Student: The target is a transcriptional regulator from an unclassified Roseovarius: MTDVFHALADPTRRDLLDRLFLDGGLTLSELAEGAPMSRQGVAKHIAILEAANLVTTEWEGRNKRHFLNPVPLTGIVHRWVGKFEDARLDALAEFKTRIEPPEKETKRHG

The starting design is an 87-residue minibinder: PSEEEIRAAFKELGEPMLIHALINLLGIVEGDDGDESDEERREKIRAALQKVNKIKKKKGKPPVSDESIDILVDHFLKKIKEELAAQ

The predicted pose of the binder on its target:
Amino acid sequence: MTDVFHALADPTRRDLLDRLFLDGGLTLSELAEGAPMSRQGVAKHIAILEAANLVTTEWEGRNKRHFLNPVPLTGIVHRWVGKFEDARLDALAEFKTRIEPPEKETKRHG
Amino acid sequence: PSEEEIRAAFKELGEPMLIHALINLLGIVEGDDGDESDEERREKIRAALQKVNKIKKKKGKPPVSDESIDILVDHFLKKIKEELAAQ
């Protein structure tokens, strides 16, 4: 939990996660596009997010693609949303499902 | 606000947008040294929720209403204060 707060303290890291929320599966080069720093600076931020388990990666051919991982946020979700957990738990399940099967249509438009 | 009103505001926010909102709200907690006023915190929370509405607009979805934003701002302010007090 402390690692998550530290990882999210930097607005650049939050912007990188925003981009991964909108478009999962970005390469480091794609993440560096539009960033206010060098590719090496972006790589350092991504390493911090990976260490906090907020970013996971998958290889697609020669491309390492990065994805938002919401798992480290579950404790905060329970504390901040808790009384409304039935609706919120469905949201977490729906988020995982959207990453796997139905997001391809959204990516075509975005 | 009643629990029913808070639940409706979360439903209006939408299941995927909750994760986006939380990412930005947790940055508020880490950046807060305990000296900020409630009004400063409310403005930051409102800004994070307006970011959700910008995304909803891009995706052609209805925004979170002003009434539901106010309900969520009060709810999240309470949670941020609880999180800060637990240090």

How does it sit?

Tutor: All structures and binding outcomes here are computed, not measured. Binder helix 2 lays L18, L22, I23 and L26 across a largely hydrophobic surface including target F5, L8, L17, V77 and V81. Helices 2 and 4 surround target W80, helix 1 covers target F84, and helix 3 reaches target D18 and L22. This design is our first incumbent, the best so far, on which substitutions are made.

Student: Do N24→K and L26→M sacrifice binding strength?

Tutor: No, predicted strength is about the same, so the incumbent stays. On helix 2, N24 only grazes the target, whereas lysine forms a salt bridge with target D18. Methionine keeps leucine's contacts and adds target V4 and L73. The extra contacts bring no clear benefit.

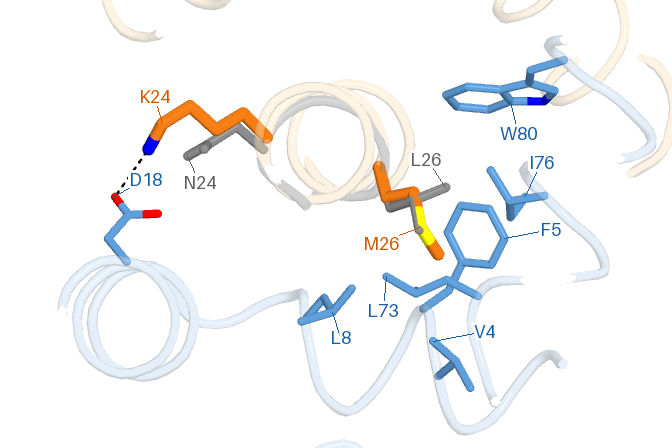
N24→K and L26→M are shown near target D18, F5 and W80, with old side chains gray, new ones orange and target residues blue. Dashes in these pictures mark polar contacts in a single prediction; some don't hold up in repeat predictions, and the text doesn't count them.

Student: Is my colleague right that the variant with E3→A, G27→S, I55→Y and E83→G binds more poorly?

Tutor: Yes, far more poorly in the prediction. Binder position 3 loses its salt bridge to target K83. On helix 4, glycine gives up everything E83 supplies: a salt bridge to target R79, a hydrogen bond to target W80, and packing against target F5 and W80. These losses probably outweigh serine's closer contact with target R14. Tyrosine, like isoleucine, meets target L22.

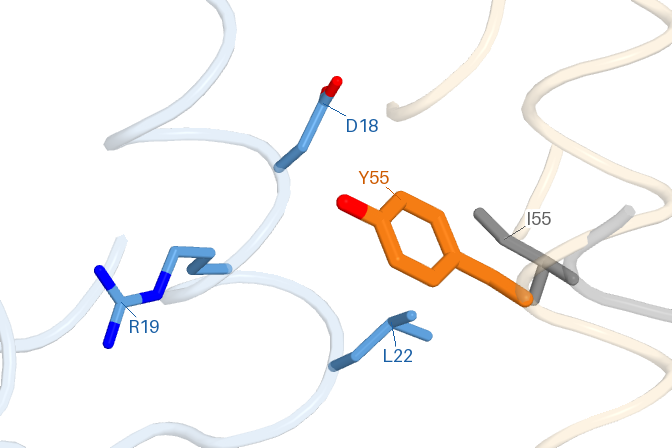
I55→Y is shown with target D18, R19 and L22.

Student: Does E83→D alone impair binding?

Tutor: Yes, modelled binding is impaired. Aspartate keeps the salt bridge and hydrogen bond but, one methylene shorter, misses target F5. Binder K79 also loses its hydrogen bond to the backbone of target R79. Reach seems to matter even when charge is conserved.

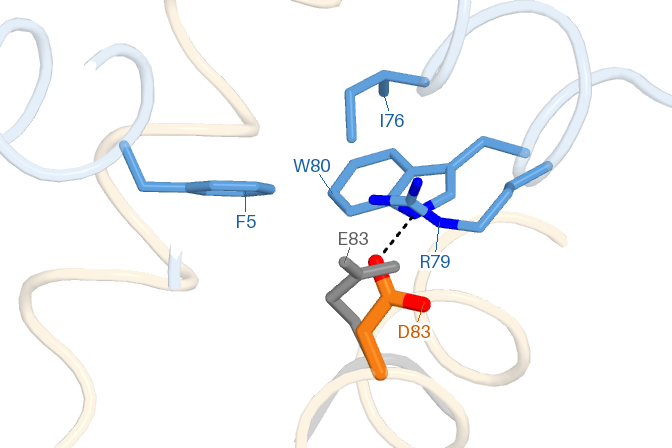
E83→D is shown with target F5, R79 and W80.

Student: Do E3→D and L25→A sacrifice strength?

Tutor: Yes, predicted strength falls. Aspartate still pairs with target K83, alanine still touches target W80, and binder N24 gains a hydrogen bond to target D18. The contacts leave this loss unexplained, though smaller side chains may fit less snugly.

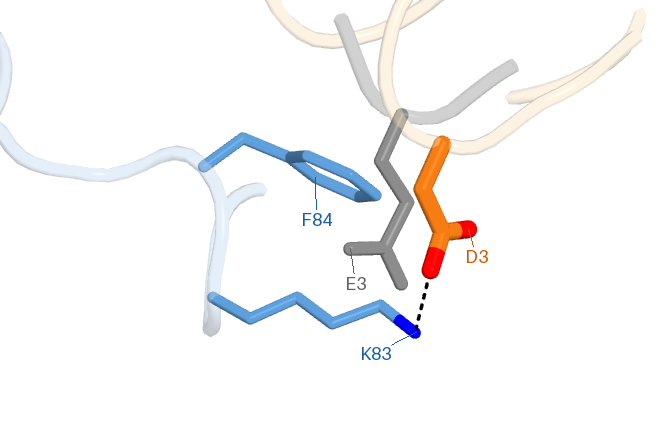
E3→D appears beside target K83 and F84.

Student: My colleague thinks the E30→A variant binds more poorly. Is that true?

Tutor: No, it is predicted to bind more strongly and becomes the incumbent. Either residue on helix 2 lies against target F5 and A9, a nonpolar patch that probably prefers a methyl group to a carboxylate. Elsewhere, binder E15 gains a salt bridge to target R88.

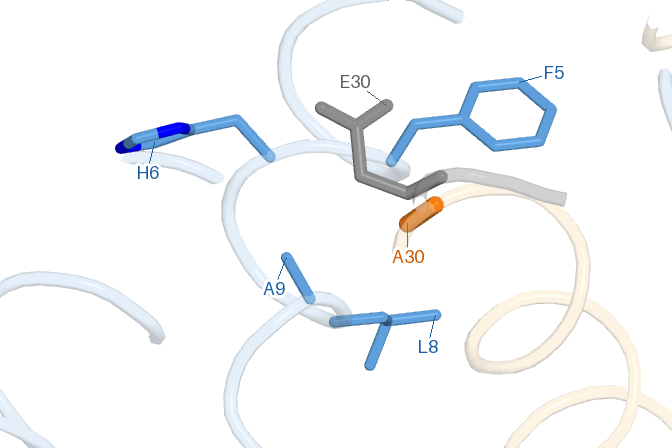
E30→A appears beside target F5 and A9.

Student: With A30 in place, does E83→D impair binding?

Tutor: Yes, computed binding suffers again. The same contact with target F5 and backbone hydrogen bond to target R79 disappear, supporting the argument about reach.

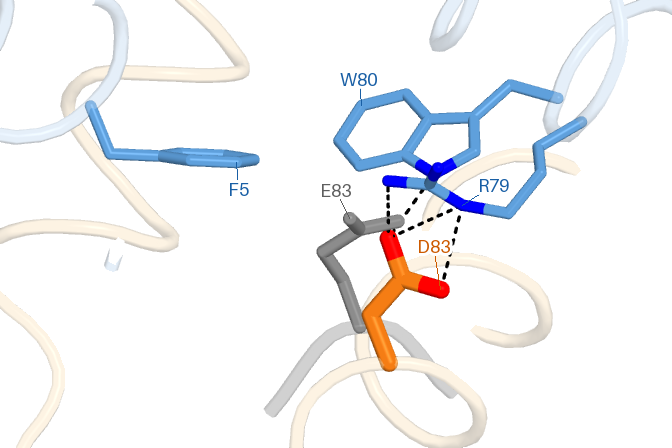
Target F5, R79 and W80 are drawn around E83→D.

Student: Does pairing P16→A with E83→D sacrifice strength?

Tutor: Yes, the pair is predicted to be weaker. Early in helix 2, alanine only brushes target F21, much as proline does. Aspartate again misses target F5, and binder E15 loses its bridge to target R88. Since E83→D hurts alone, we cannot blame alanine.

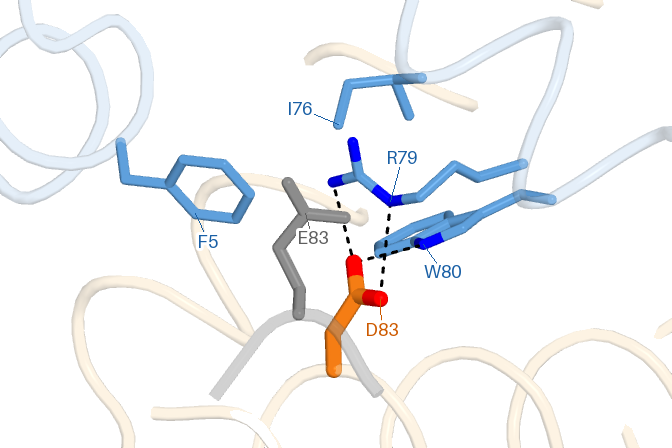
E83→D is drawn with target F5, I76, R79 and W80.

Student: Does the L22→I variant bind more poorly, as my colleague suspects?

Tutor: No, predicted binding is comparable, and the incumbent keeps leucine. Branching closer to the backbone, isoleucine loses target V77 but retains target W80, a change helix 2 apparently tolerates.

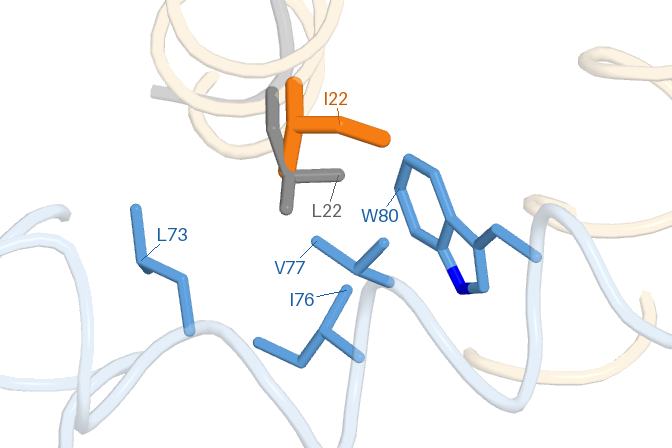
L22→I is shown near target V77 and W80.

Student: Do P16→A and N24→H impair binding?

Tutor: No, they improve modelled binding, and both enter the incumbent. Alanine now rests against target F21. Where asparagine only skims the surface, histidine leans on target R14 and hydrogen-bonds to target D18. A polar ring plausibly suits that charged patch, but neither substitution earns sole credit. The gain comes despite losing the bridge to target R88.

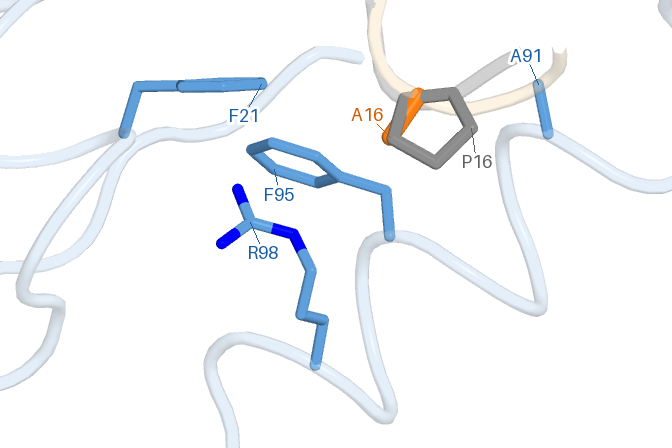
P16→A is shown near target F21 and R98.

Student: Do I6→V, M17→D, L22→R and K51→T sacrifice strength?

Tutor: Yes, the predicted loss is large. Valine retains target F84, but aspartate largely abandons methionine's contact with target F21, and threonine loses lysine's salt bridge to target D18. Arginine leaves target W80 and lies against target L73 and V77. Placing a charge among hydrophobic residues is probably costly, though its share is unknown.

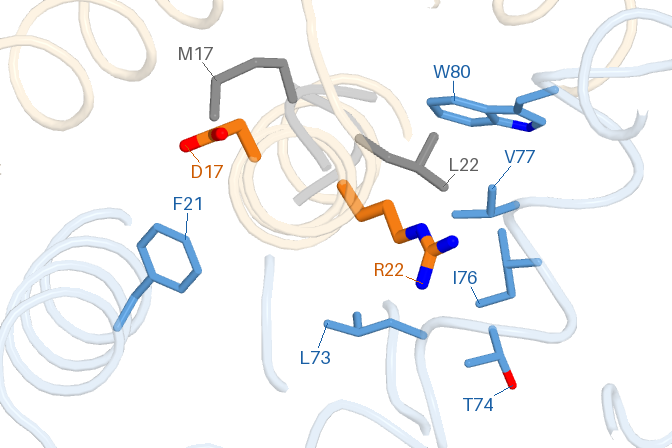
L22→R and M17→D appear with target F21, L73, V77 and W80.

Student: My colleague expects poorer binding from I55→Y with K79→D. Is that so?

Tutor: Yes, the prediction agrees. Position 55 on helix 3 still meets target F21 and L22, and position 79 on helix 4 still meets target W80. Binder A16 loses contact with target F21, but otherwise the contacts explain little.

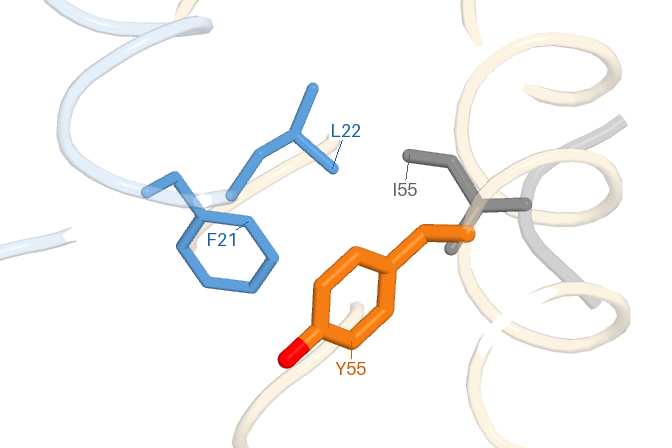
I55→Y appears beside target F21 and L22.

Student: Do F10→L, A16→P, H24→R and K79→Q impair binding?

Tutor: Yes, computed binding weakens. Binder positions 10, 16 and 79 keep their partners. Arginine trades histidine's contacts for salt bridges to target D15 and D18, but approaches the positive target R14. That repulsion may contribute, as may leucine's smaller surface against target V81 and F84, or a lost bridge between binder R7 and target D86.

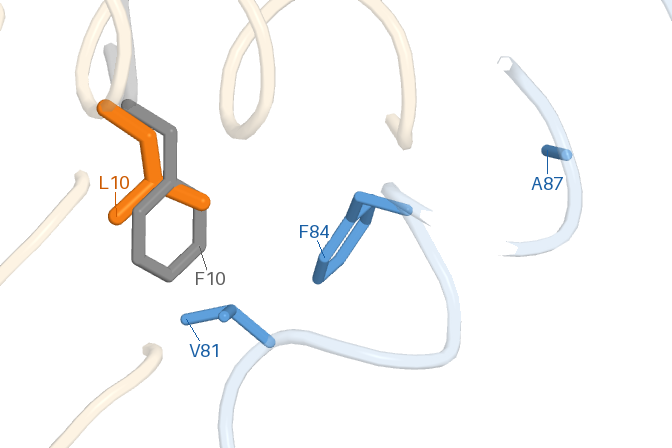
F10→L is drawn with target V81, F84 and A87.

Student: Do E15→P and G31→Q sacrifice strength?

Tutor: No, predicted strength improves, making this variant the incumbent. Proline, often comfortable at a helix's start, touches target D90 and A91 and removes a negative charge near target E94. Farther along helix 2, where glycine has no lasting contact, glutamine hydrogen-bonds to target R14 and the backbone of target A9. Either change could help.

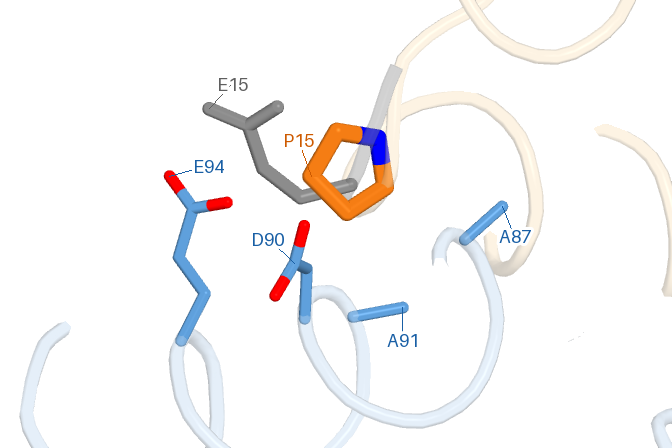
E15→P is drawn with target D90, A91 and E94.

Student: Is my colleague right that I19→V with E83→G binds more poorly?

Tutor: Yes, predicted binding is far poorer. Valine preserves isoleucine's contacts with target P70 and F95, while glycine again lets go of target F5, R79 and W80. Glycine also tends to destabilize helices, making it the likelier cause.

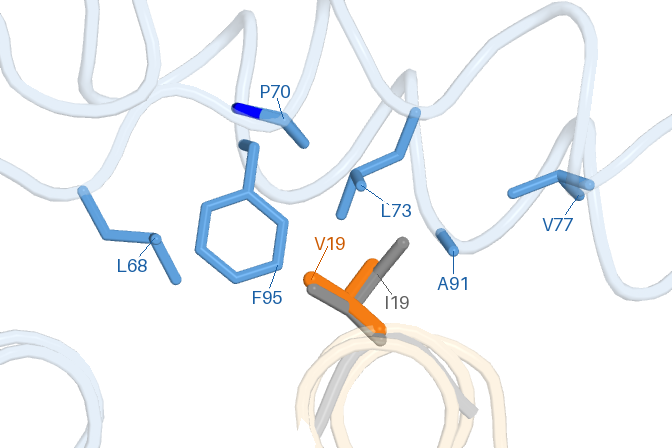
I19→V is shown near target P70 and F95.

Student: Do M17→S, H20→L, L26→A and K79→P impair binding?

Tutor: No, modelled binding improves, and all four join the incumbent. Leucine replaces histidine's hydrogen bond to target D18 with packing and still meets target F21, which serine scarcely reaches. Alanine keeps target F5 and L8 but releases target I76 and W80. Proline retains target W80 without lysine's backbone hydrogen bond to target R79. Meanwhile, binder I19, L22 and I23 gain target E94, I76 and L73, respectively. Perhaps helix 2 settles better, since the local losses hardly explain a gain.

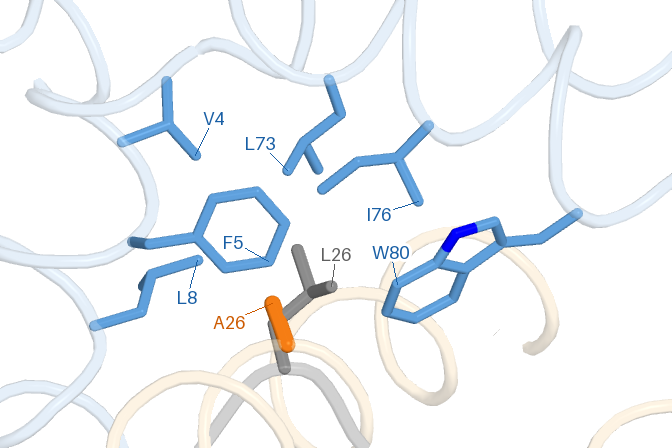
L26→A appears with target F5, L8, I76 and W80.

Student: Do F10→I, P15→L, A16→G and F76→I sacrifice strength?

Tutor: Yes, predicted strength drops. Position 10 keeps its partners, and position 15 shifts from target D90 toward target A91 and F95. Glycine nearly loses target F21, while isoleucine at 76 fails to hold target W80 as phenylalanine does. Reduced aromatic packing and a more flexible helix 2 are plausible causes.

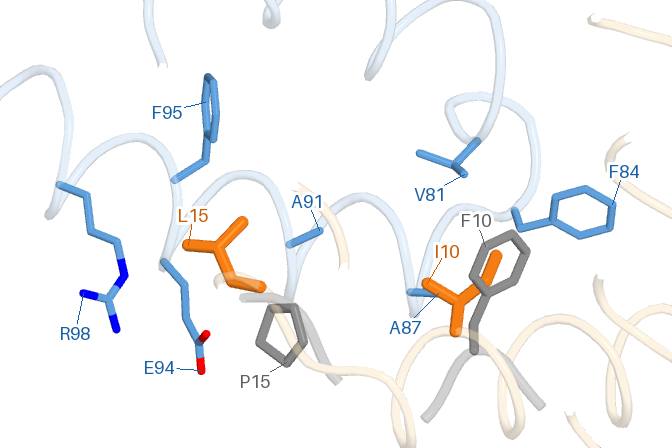
P15→L and F10→I appear with target V81, F84, E94 and F95.

Student: Which design is best overall?

Tutor: The one carrying E15→P, P16→A, M17→S, H20→L, N24→H, L26→A, E30→A, G31→Q and K79→P. It is predicted to bind far better than the start, with a confidently modelled interface: PSEEEIRAAFKELGPASLILALIHLAGIVAQDDGDESDEERREKIRAALQKVNKIKKKKGKPPVSDESIDILVDHFLKPIKEELAAQ

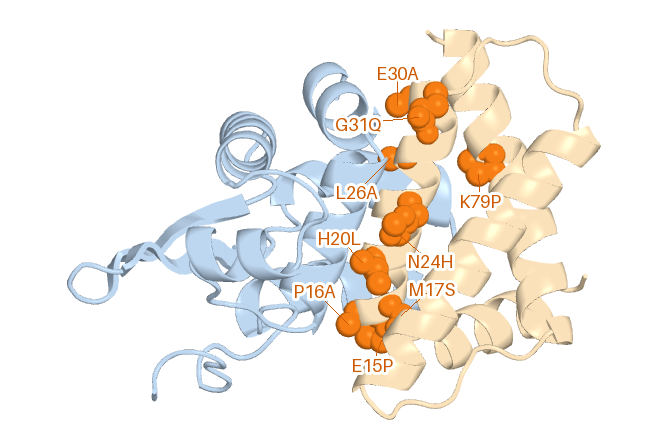
The final complex shows the target in pale blue and the binder in pale orange, with substituted side chains as orange spheres.

Student: What does this target want from a binder?

Tutor: The predictions favor a largely nonpolar face on helix 2, with binder L22 or isoleucine against target W80 and alanine at 30 beside target F5. They favor glutamate at 83, long enough to span target F5, R79 and W80.

Evidence from combined substitutions is less direct. It supports binder F10 and F76 against target F84 and W80, P15 and A26 along helix 2, and polar H24, Q31 and K51 around target R14 and D18. The predictions discourage shortening binder E83 and, more tentatively, placing charge at 22, arginine at 24 or glycine at 16.